Q: The target is a TfoX/Sxy family protein from Chloroflexota: MRGDLVKLRNIGAKSAAKLADIGVTSSSQLAEMGAVEAYRRLRSQRDVNIAMLWALQGALLDLPWYDLPPDIKQALLDELAEQPSAPDAQF

The starting design is a 65-residue minibinder: MQQRRRRRRRIARAIIEYLLRLLERRLREAARNQGQGGEEEREAQRIKIRNILRFLQRIARRYLQ

Folding the sequences together gives this model.
Amino acid sequence: MRGDLVKLRNIGAKSAAKLADIGVTSSSQLAEMGAVEAYRRLRSQRDVNIAMLWALQGALLDLPWYDLPPDIKQALLDELAEQPSAPDAQF
Amino acid sequence: MQQRRRRRRRIARAIIEYLLRLLERRLREAARNQGQGGEEEREAQRIKIRNILRFLQRIARRYLQ
Repeated sequence: MRGDLVKLRNIGAKSAAKLADIGVTSSSQLAEMGAVEAYRRLRSQRDVNIAMLWALQGALLDLPWYDLPPDIKQALLDELAEQPSAPDAQF
Repeated sequence: MQQRRRRRRRIARAIIEYLLRLLERRLREAARNQGQGGEEEREAQRIKIRNILRFLQRIARRYLQ
């Protein structure tokens, strides 16, 4: 059983610890939850800003957070602005 | 209202085109590395490809709603 979040691009020890606090300890769990929902759960904790959303999505795409395309950032912001809904609507 | 739907489709199309190019790059990388790394490296590459496909699917489903 292995939580290899720190092997993902953009994810260091601090971010991995924050993700573990919300029950995410593997890249598969992060991918299933999605970057937006993970960010929603993390943003109630201190020291989390919008750059974490870019970092999470970039980690899933293996892109540096500073290279995440603007259109992708906008799609993430659009999803974030919607109220959370049934899991099938978010998946 | 109609213009907002048209704008969303244009944005989704741009994202899908970008993700398809990224997928092609990752597939070429996986093909070059086949047989050179261990099973752990091959699994990591398969996971990267799967994550791109999952995000493509997420973007496509938002467009259809």

How does it sit?

A: The complexes are modeled, so structures and binding outcomes alike are predictions, not measurements. The binder's first helix lays Ile15, Tyr18, Leu19 and Leu22 over a hydrophobic patch formed by target Leu61, Leu63, Pro69 and Ile72. Its second helix sets Phe55 against target Gln57, Leu61 and Ile72. Around these, binder Arg26 and Lys48 pair with target Asp62, while binder Arg58 and Arg62 reach target Glu79 and Glu82.

Q: Should I prioritize R50M+I52F when choosing which binders to make?

A: No, predicted binding falls. On the second helix, Phe52 presses against target Leu61, which isoleucine only grazes, while Met50 gives up a faint contact with target Ser28. Binder Arg26 also loses its salt bridge to target Asp62, which may offset the added packing.

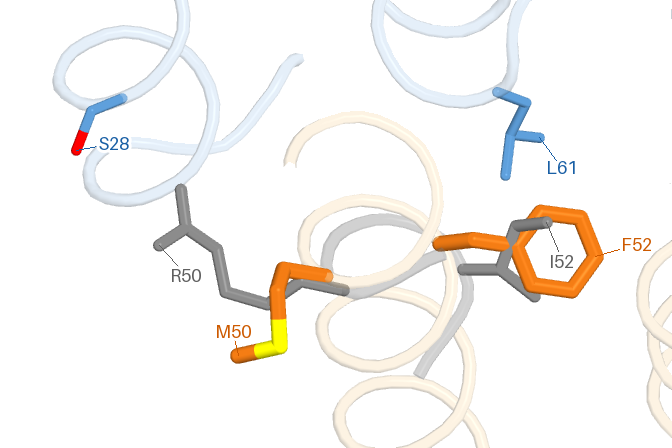
R50M+I52F beside target Ser28 and Leu61, with old side chains gray, new ones orange and target residues blue. The close-ups each come from a single predicted structure, whose polar contacts are dashed; some don't hold up in repeat predictions, and the text doesn't count them.

Q: Were the binder to carry I52V+Q57L, how would it fare?

A: Likely on par with the start, which remains the incumbent. Valine, like isoleucine, only brushes target Leu61, and binder position 57 makes no lasting contact either way.

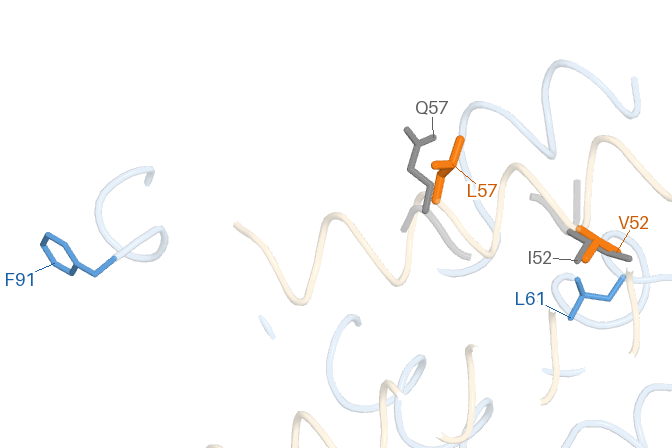
I52V+Q57L with target Leu61 and Phe91.

Q: Would Y18F+R26K be expected to raise or lower binding?

A: Neither, most likely. Phe18 keeps tyrosine's contacts with target Leu63, Pro69 and Ile72, suggesting the hydroxyl is dispensable. Lys26 loses arginine's hydrogen bonds to the target backbone but preserves the charge pair with Asp62.

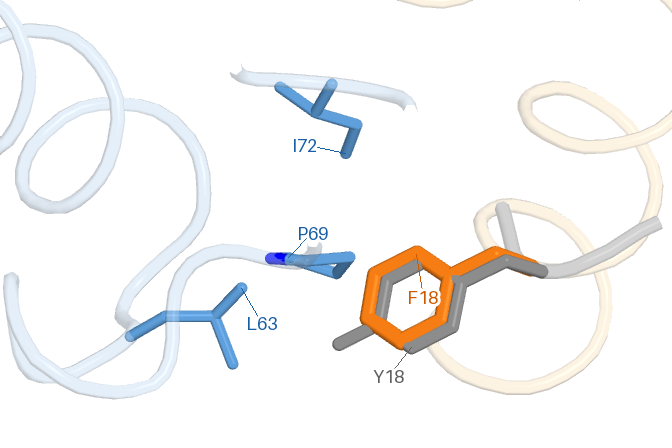
Y18F with target Leu63, Pro69 and Ile72.

Q: Should I prioritize A44F+N51L?

A: Yes, predicted binding rises, and this variant becomes the incumbent. On the second helix, Phe44 reaches target Lys7 and Leu8, where alanine has no stable contact. Leu51 keeps asparagine's contact with target Leu60 and adds Ser27. Burying more nonpolar surface plausibly helps, though neither mutation can be credited alone.

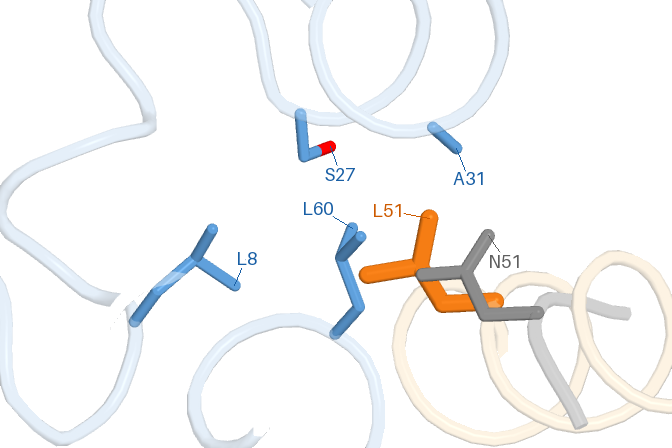
N51L with target Leu8, Ser27, Ala31 and Leu60.

Q: How would L51F+R58Q fare against that incumbent?

A: Likely on par, so it is not kept. Phe51 extends leucine's footprint to target Ser28 and Ala31, while Gln58 forfeits the salt bridge to target Glu79. A gain and a loss may cancel, or both may matter little.

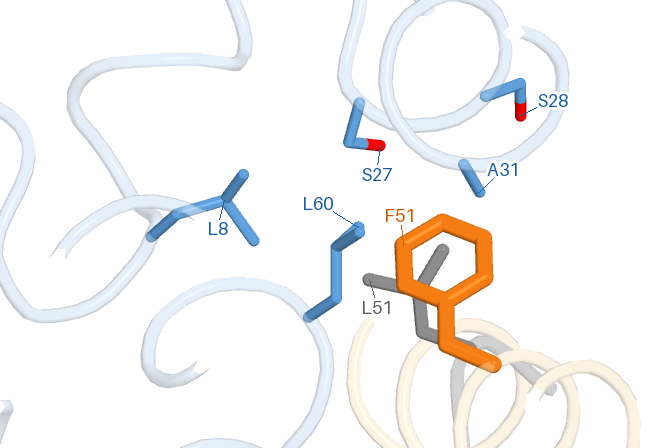
L51F with target Leu8, Ser27, Ser28, Ala31 and Leu60.

Q: Would L19W+L51W be expected to raise or lower binding?

A: Lower it sharply, most likely. In the incumbent, Leu19 rests on target Leu61, and Leu51 on target Ser27 and Leu60. With two tryptophans the binder cannot be placed reliably, perhaps because the rings are too bulky.

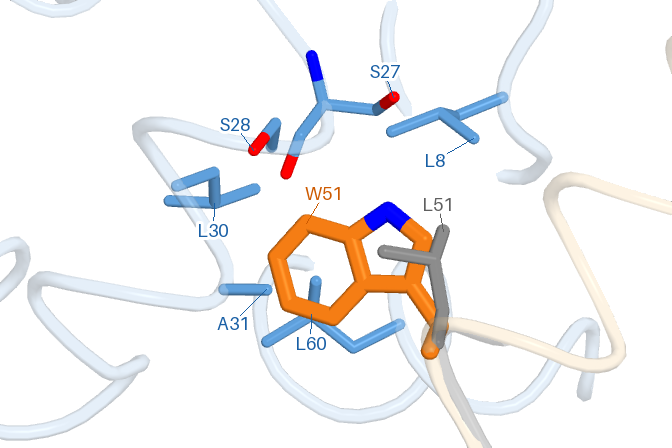
L51W laid onto the incumbent's pose, near target Ser27, Ala31 and Leu60.

Q: Does L19S+F55M deserve priority?

A: No, predicted binding falls steeply. Small, polar Ser19 hardly reaches target Leu61, which leucine covers. Met55 still meets that residue but loses the ring's contacts with target Gln57 and Ile72. Both mutations appear to thin the hydrophobic center.

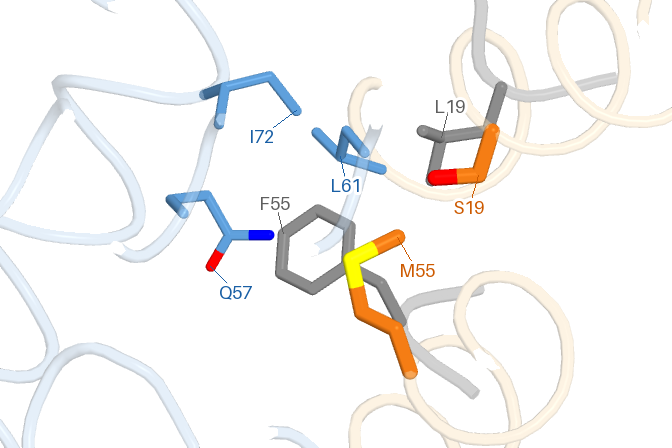
L19S+F55M with target Gln57, Leu61 and Ile72.

Q: How would a binder carrying Y18L+L19Y fare?

A: Likely far worse than the incumbent. Leu18 retains target Pro69 and Ile72 but loses Leu63, while Tyr19 stays on target Leu61. Binder Phe55 also leaves target Ile72, and binder Arg58 leaves target Glu79, suggesting that the reshaped first helix disturbs how the second sits.

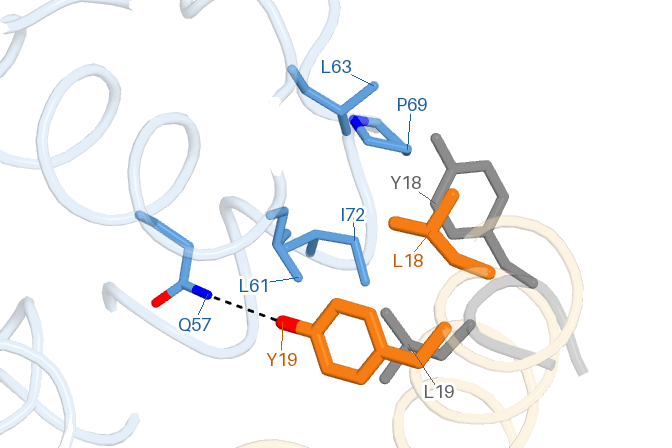
Y18L+L19Y with target Leu61, Leu63, Pro69 and Ile72.

Q: Which way is A14R+Y18F predicted to move binding?

A: It is expected to leave binding unchanged. On the first helix, Arg14 turns alanine's glancing contact with target Asp71 into a salt bridge, and Phe18 again matches tyrosine's packing. An exposed charge pair may earn little because water competes for both partners.

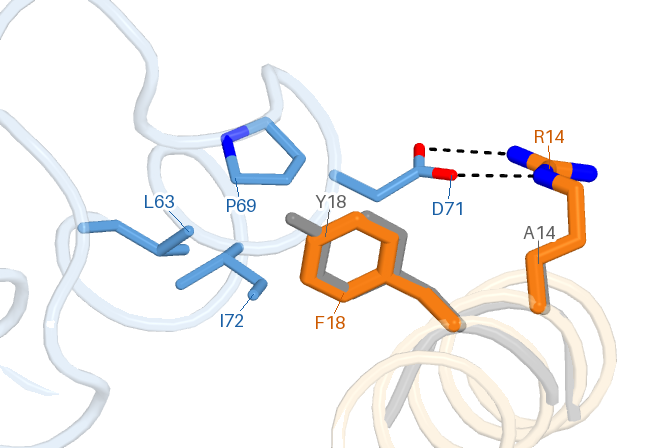
A14R+Y18F with target Leu63, Pro69, Asp71 and Ile72.

Q: Should I prioritize A14R+R26A?

A: There is no particular reason to; predicted binding is unchanged, and the incumbent stays. Arg14 pairs with target Asp71, while Ala26 drops the salt bridge and backbone hydrogen bond to target Asp62. Binder Arg26 seems expendable here, although the new pair could be compensating.

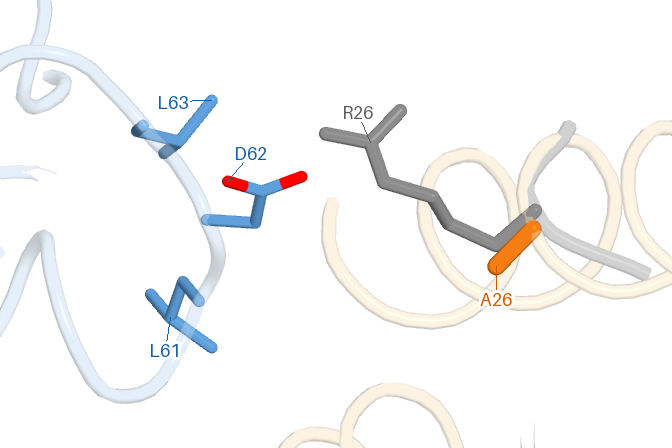
R26A with target Leu61, Asp62 and Leu63.

Q: How would I15N+L22A compare with the incumbent?

A: Likely far worse, with no dependable bound arrangement. Binder Ile15 normally lies against target Asp71 and Ile72, and binder Leu22 skims target Leu61 and Leu63. Making one polar and shortening the other probably removes nonpolar cover from this patch.

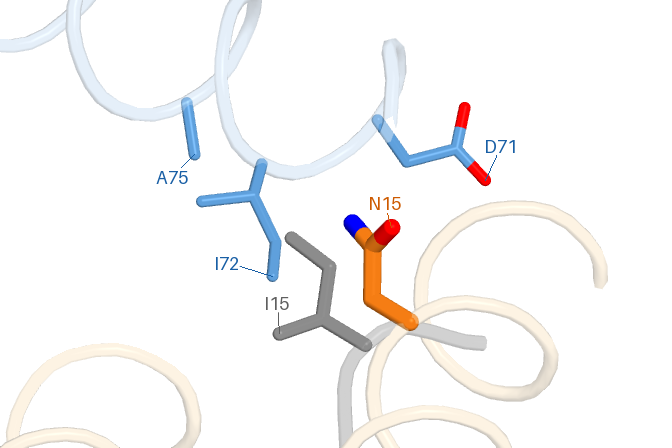
I15N with target Asp71, Ile72 and Ala75.

Q: Is L22M+F55R predicted to raise or lower binding?

A: Lower it greatly, most likely. The model settles on no clear placement, so the new contacts are unknown. Methionine is a mild change at a lightly engaged site, but arginine would put a charge where Phe55 meets target Leu61 and Ile72, a plausible source of trouble.

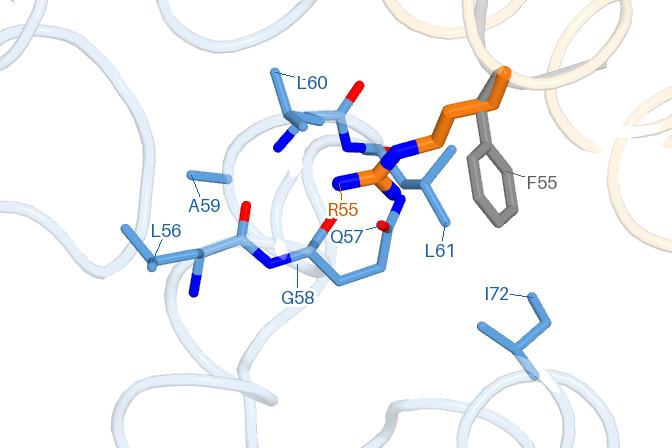
F55R laid onto the incumbent's pose, near target Gln57, Leu61 and Ile72.

Q: Is L19Y+R58L one to prioritize?

A: No, predicted binding drops heavily, and the binder's position becomes uncertain. Tyr19 brings a larger ring to leucine's place on target Leu61, and Leu58 cannot form arginine's bridge to target Glu79. The variant with R58Q tolerates losing that bridge, so suspicion leans toward Tyr19, without proof.

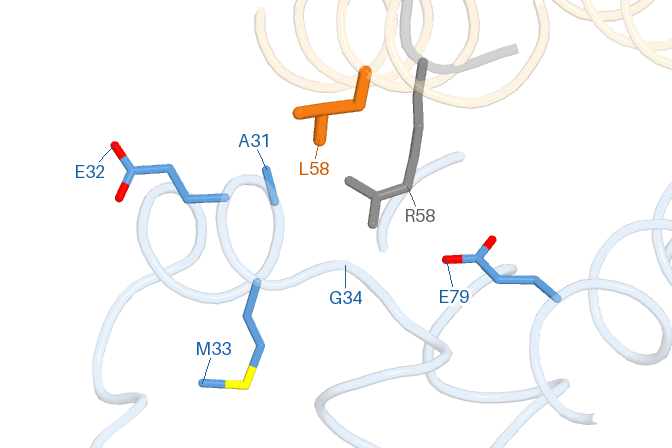
R58L with target Ala31, Glu32, Met33, Gly34 and Glu79.

Q: Were the binder to carry R54H+F55L, how would it fare?

A: Likely much worse. His54 trades arginine's hydrogen bond to target Ser28 for bonds to Ala31 and Glu32. Leu55 touches target Leu60 and Leu61 but loses Gln57 and Ile72. The new polar contacts apparently cannot make up for the ring's reach.

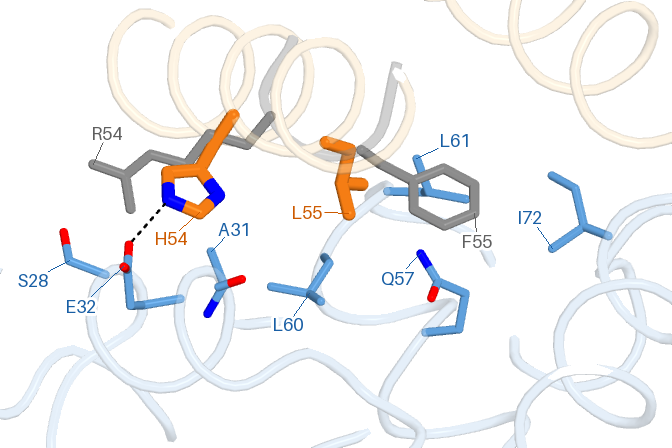
R54H+F55L with target Ser28, Ala31, Glu32, Gln57, Leu60, Leu61 and Ile72.

Q: Would Y18R+F55W be expected to raise or lower binding?

A: Lower it, most likely. Arg18 gains a salt bridge to target Asp71 but loses tyrosine's contact with Leu63. Trp55 keeps phenylalanine's target partners, which may explain why the predicted fall is milder than in the earlier variants at this position.

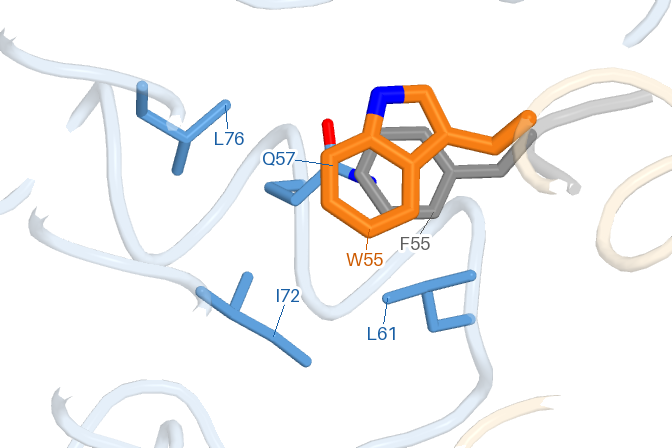
F55W with target Gln57, Leu61, Ile72 and Leu76.

Q: Should I prioritize E40R+F55I?

A: No, predicted binding falls a long way, and no convincing complex emerges. Binder Glu40 pairs with target Lys7, so arginine could turn attraction into repulsion. Shorter, branched Ile55 may also fail to span target Gln57, Leu61 and Ile72 as the ring does.

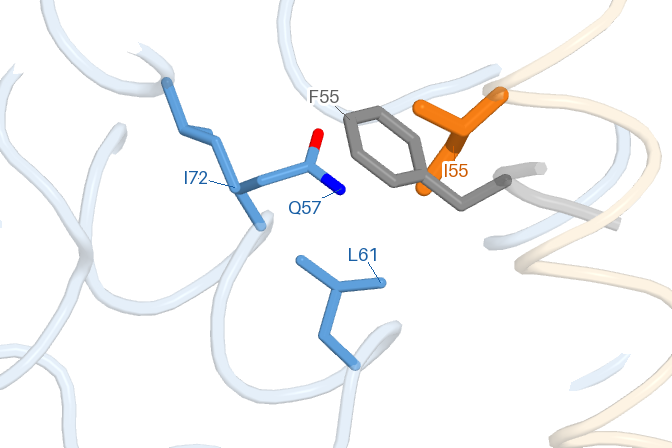
F55I with target Gln57, Leu61 and Ile72.

Q: How would I11R+A14R fare?

A: Likely better, and it becomes the incumbent. On the first helix, Ile11 has no persistent contact, whereas Arg11 lies along target Asp71 and Gln74 and forms salt bridges with Asp71 and Asp78. Binder Arg14 also pairs with target Asp71, and binder Arg8 now engages target Asp78 and Glu82. Since the earlier A14R variants come out level, the gain plausibly reflects this wider charge network.

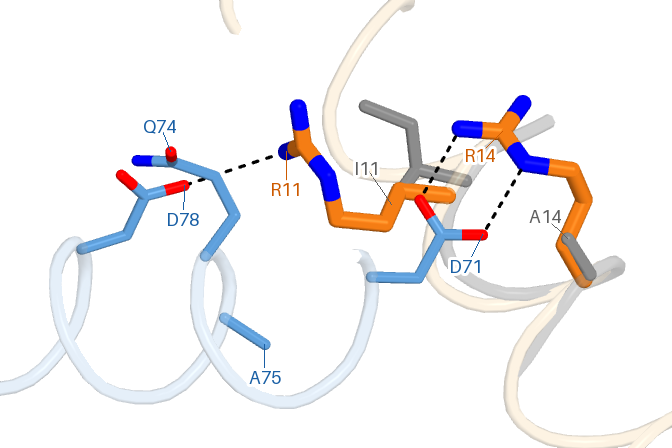
I11R+A14R with target Asp71, Gln74, Ala75 and Asp78.

Q: Relative to that incumbent, would I47Q+I52V be expected to raise or lower binding?

A: Likely neither, so the incumbent stands. Gln47 hydrogen-bonds to target Ser27 and Ser28, where isoleucine only grazes Asp4 and Ser27. Binder Arg54 loses its own bond to target Ser28, perhaps evening the exchange, and Val52 maintains the packing against target Leu61.

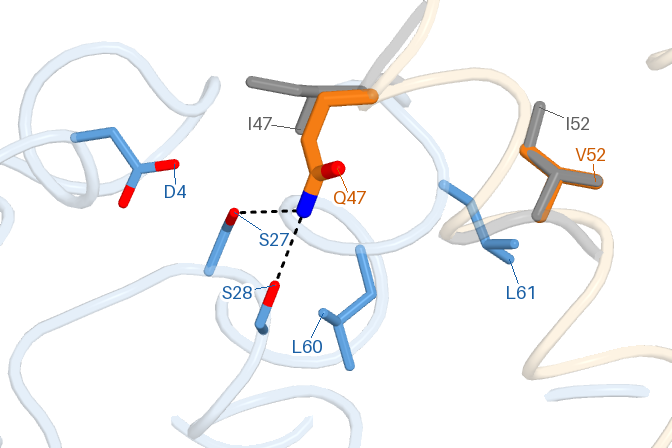
I47Q+I52V with target Asp4, Ser27, Ser28, Leu60 and Leu61.

Q: Which design comes out best overall?

A: The one carrying I11R+A14R+A44F+N51L, which has a confidently modeled interface and is predicted to bind far better than the start: MQQRRRRRRRRARRIIEYLLRLLERRLREAARNQGQGGEEEREFQRIKIRLILRFLQRIARRYLQ

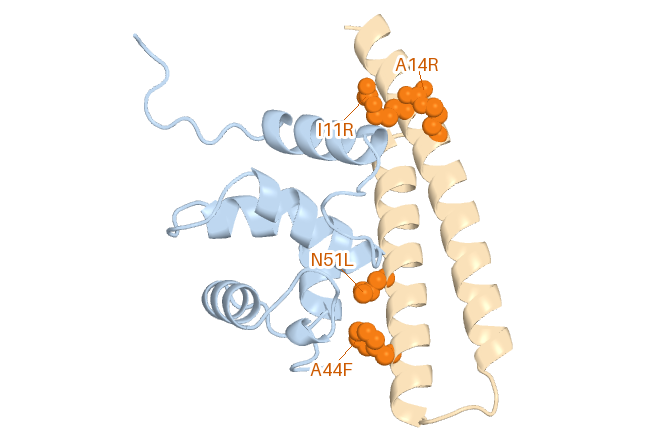
The final complex, with the target pale blue, the binder pale orange and side chains that differ from the start as orange spheres.

Q: What does this target want from a binder?

A: The predictions favor a closely fitted hydrophobic center over target Leu61, Leu63, Pro69 and Ile72. The binder supplies it through Ile15, Leu19, Phe55 and either tyrosine or phenylalanine at 18. Every variant altering 15, 19 or 55 fares worse, although each carries a second mutation.

The predicted gains lie around that center. Binder Phe44 and Leu51 together extend the packing toward target Lys7, Leu8 and Ser27, and binder arginines at 8, 11 and 14 complement target Asp71, Asp78 and Glu82. Binder positions 26 and 47 look tolerant, and 52 accepts valine.

The predictions argue against serine or bulky aromatics at binder position 19, a polar residue at 15, losing the ring at 18, and replacing Phe55, especially with a nonaromatic side chain. They favor preserving the center while adding nonpolar contact on one flank and clustered positive charge on the other.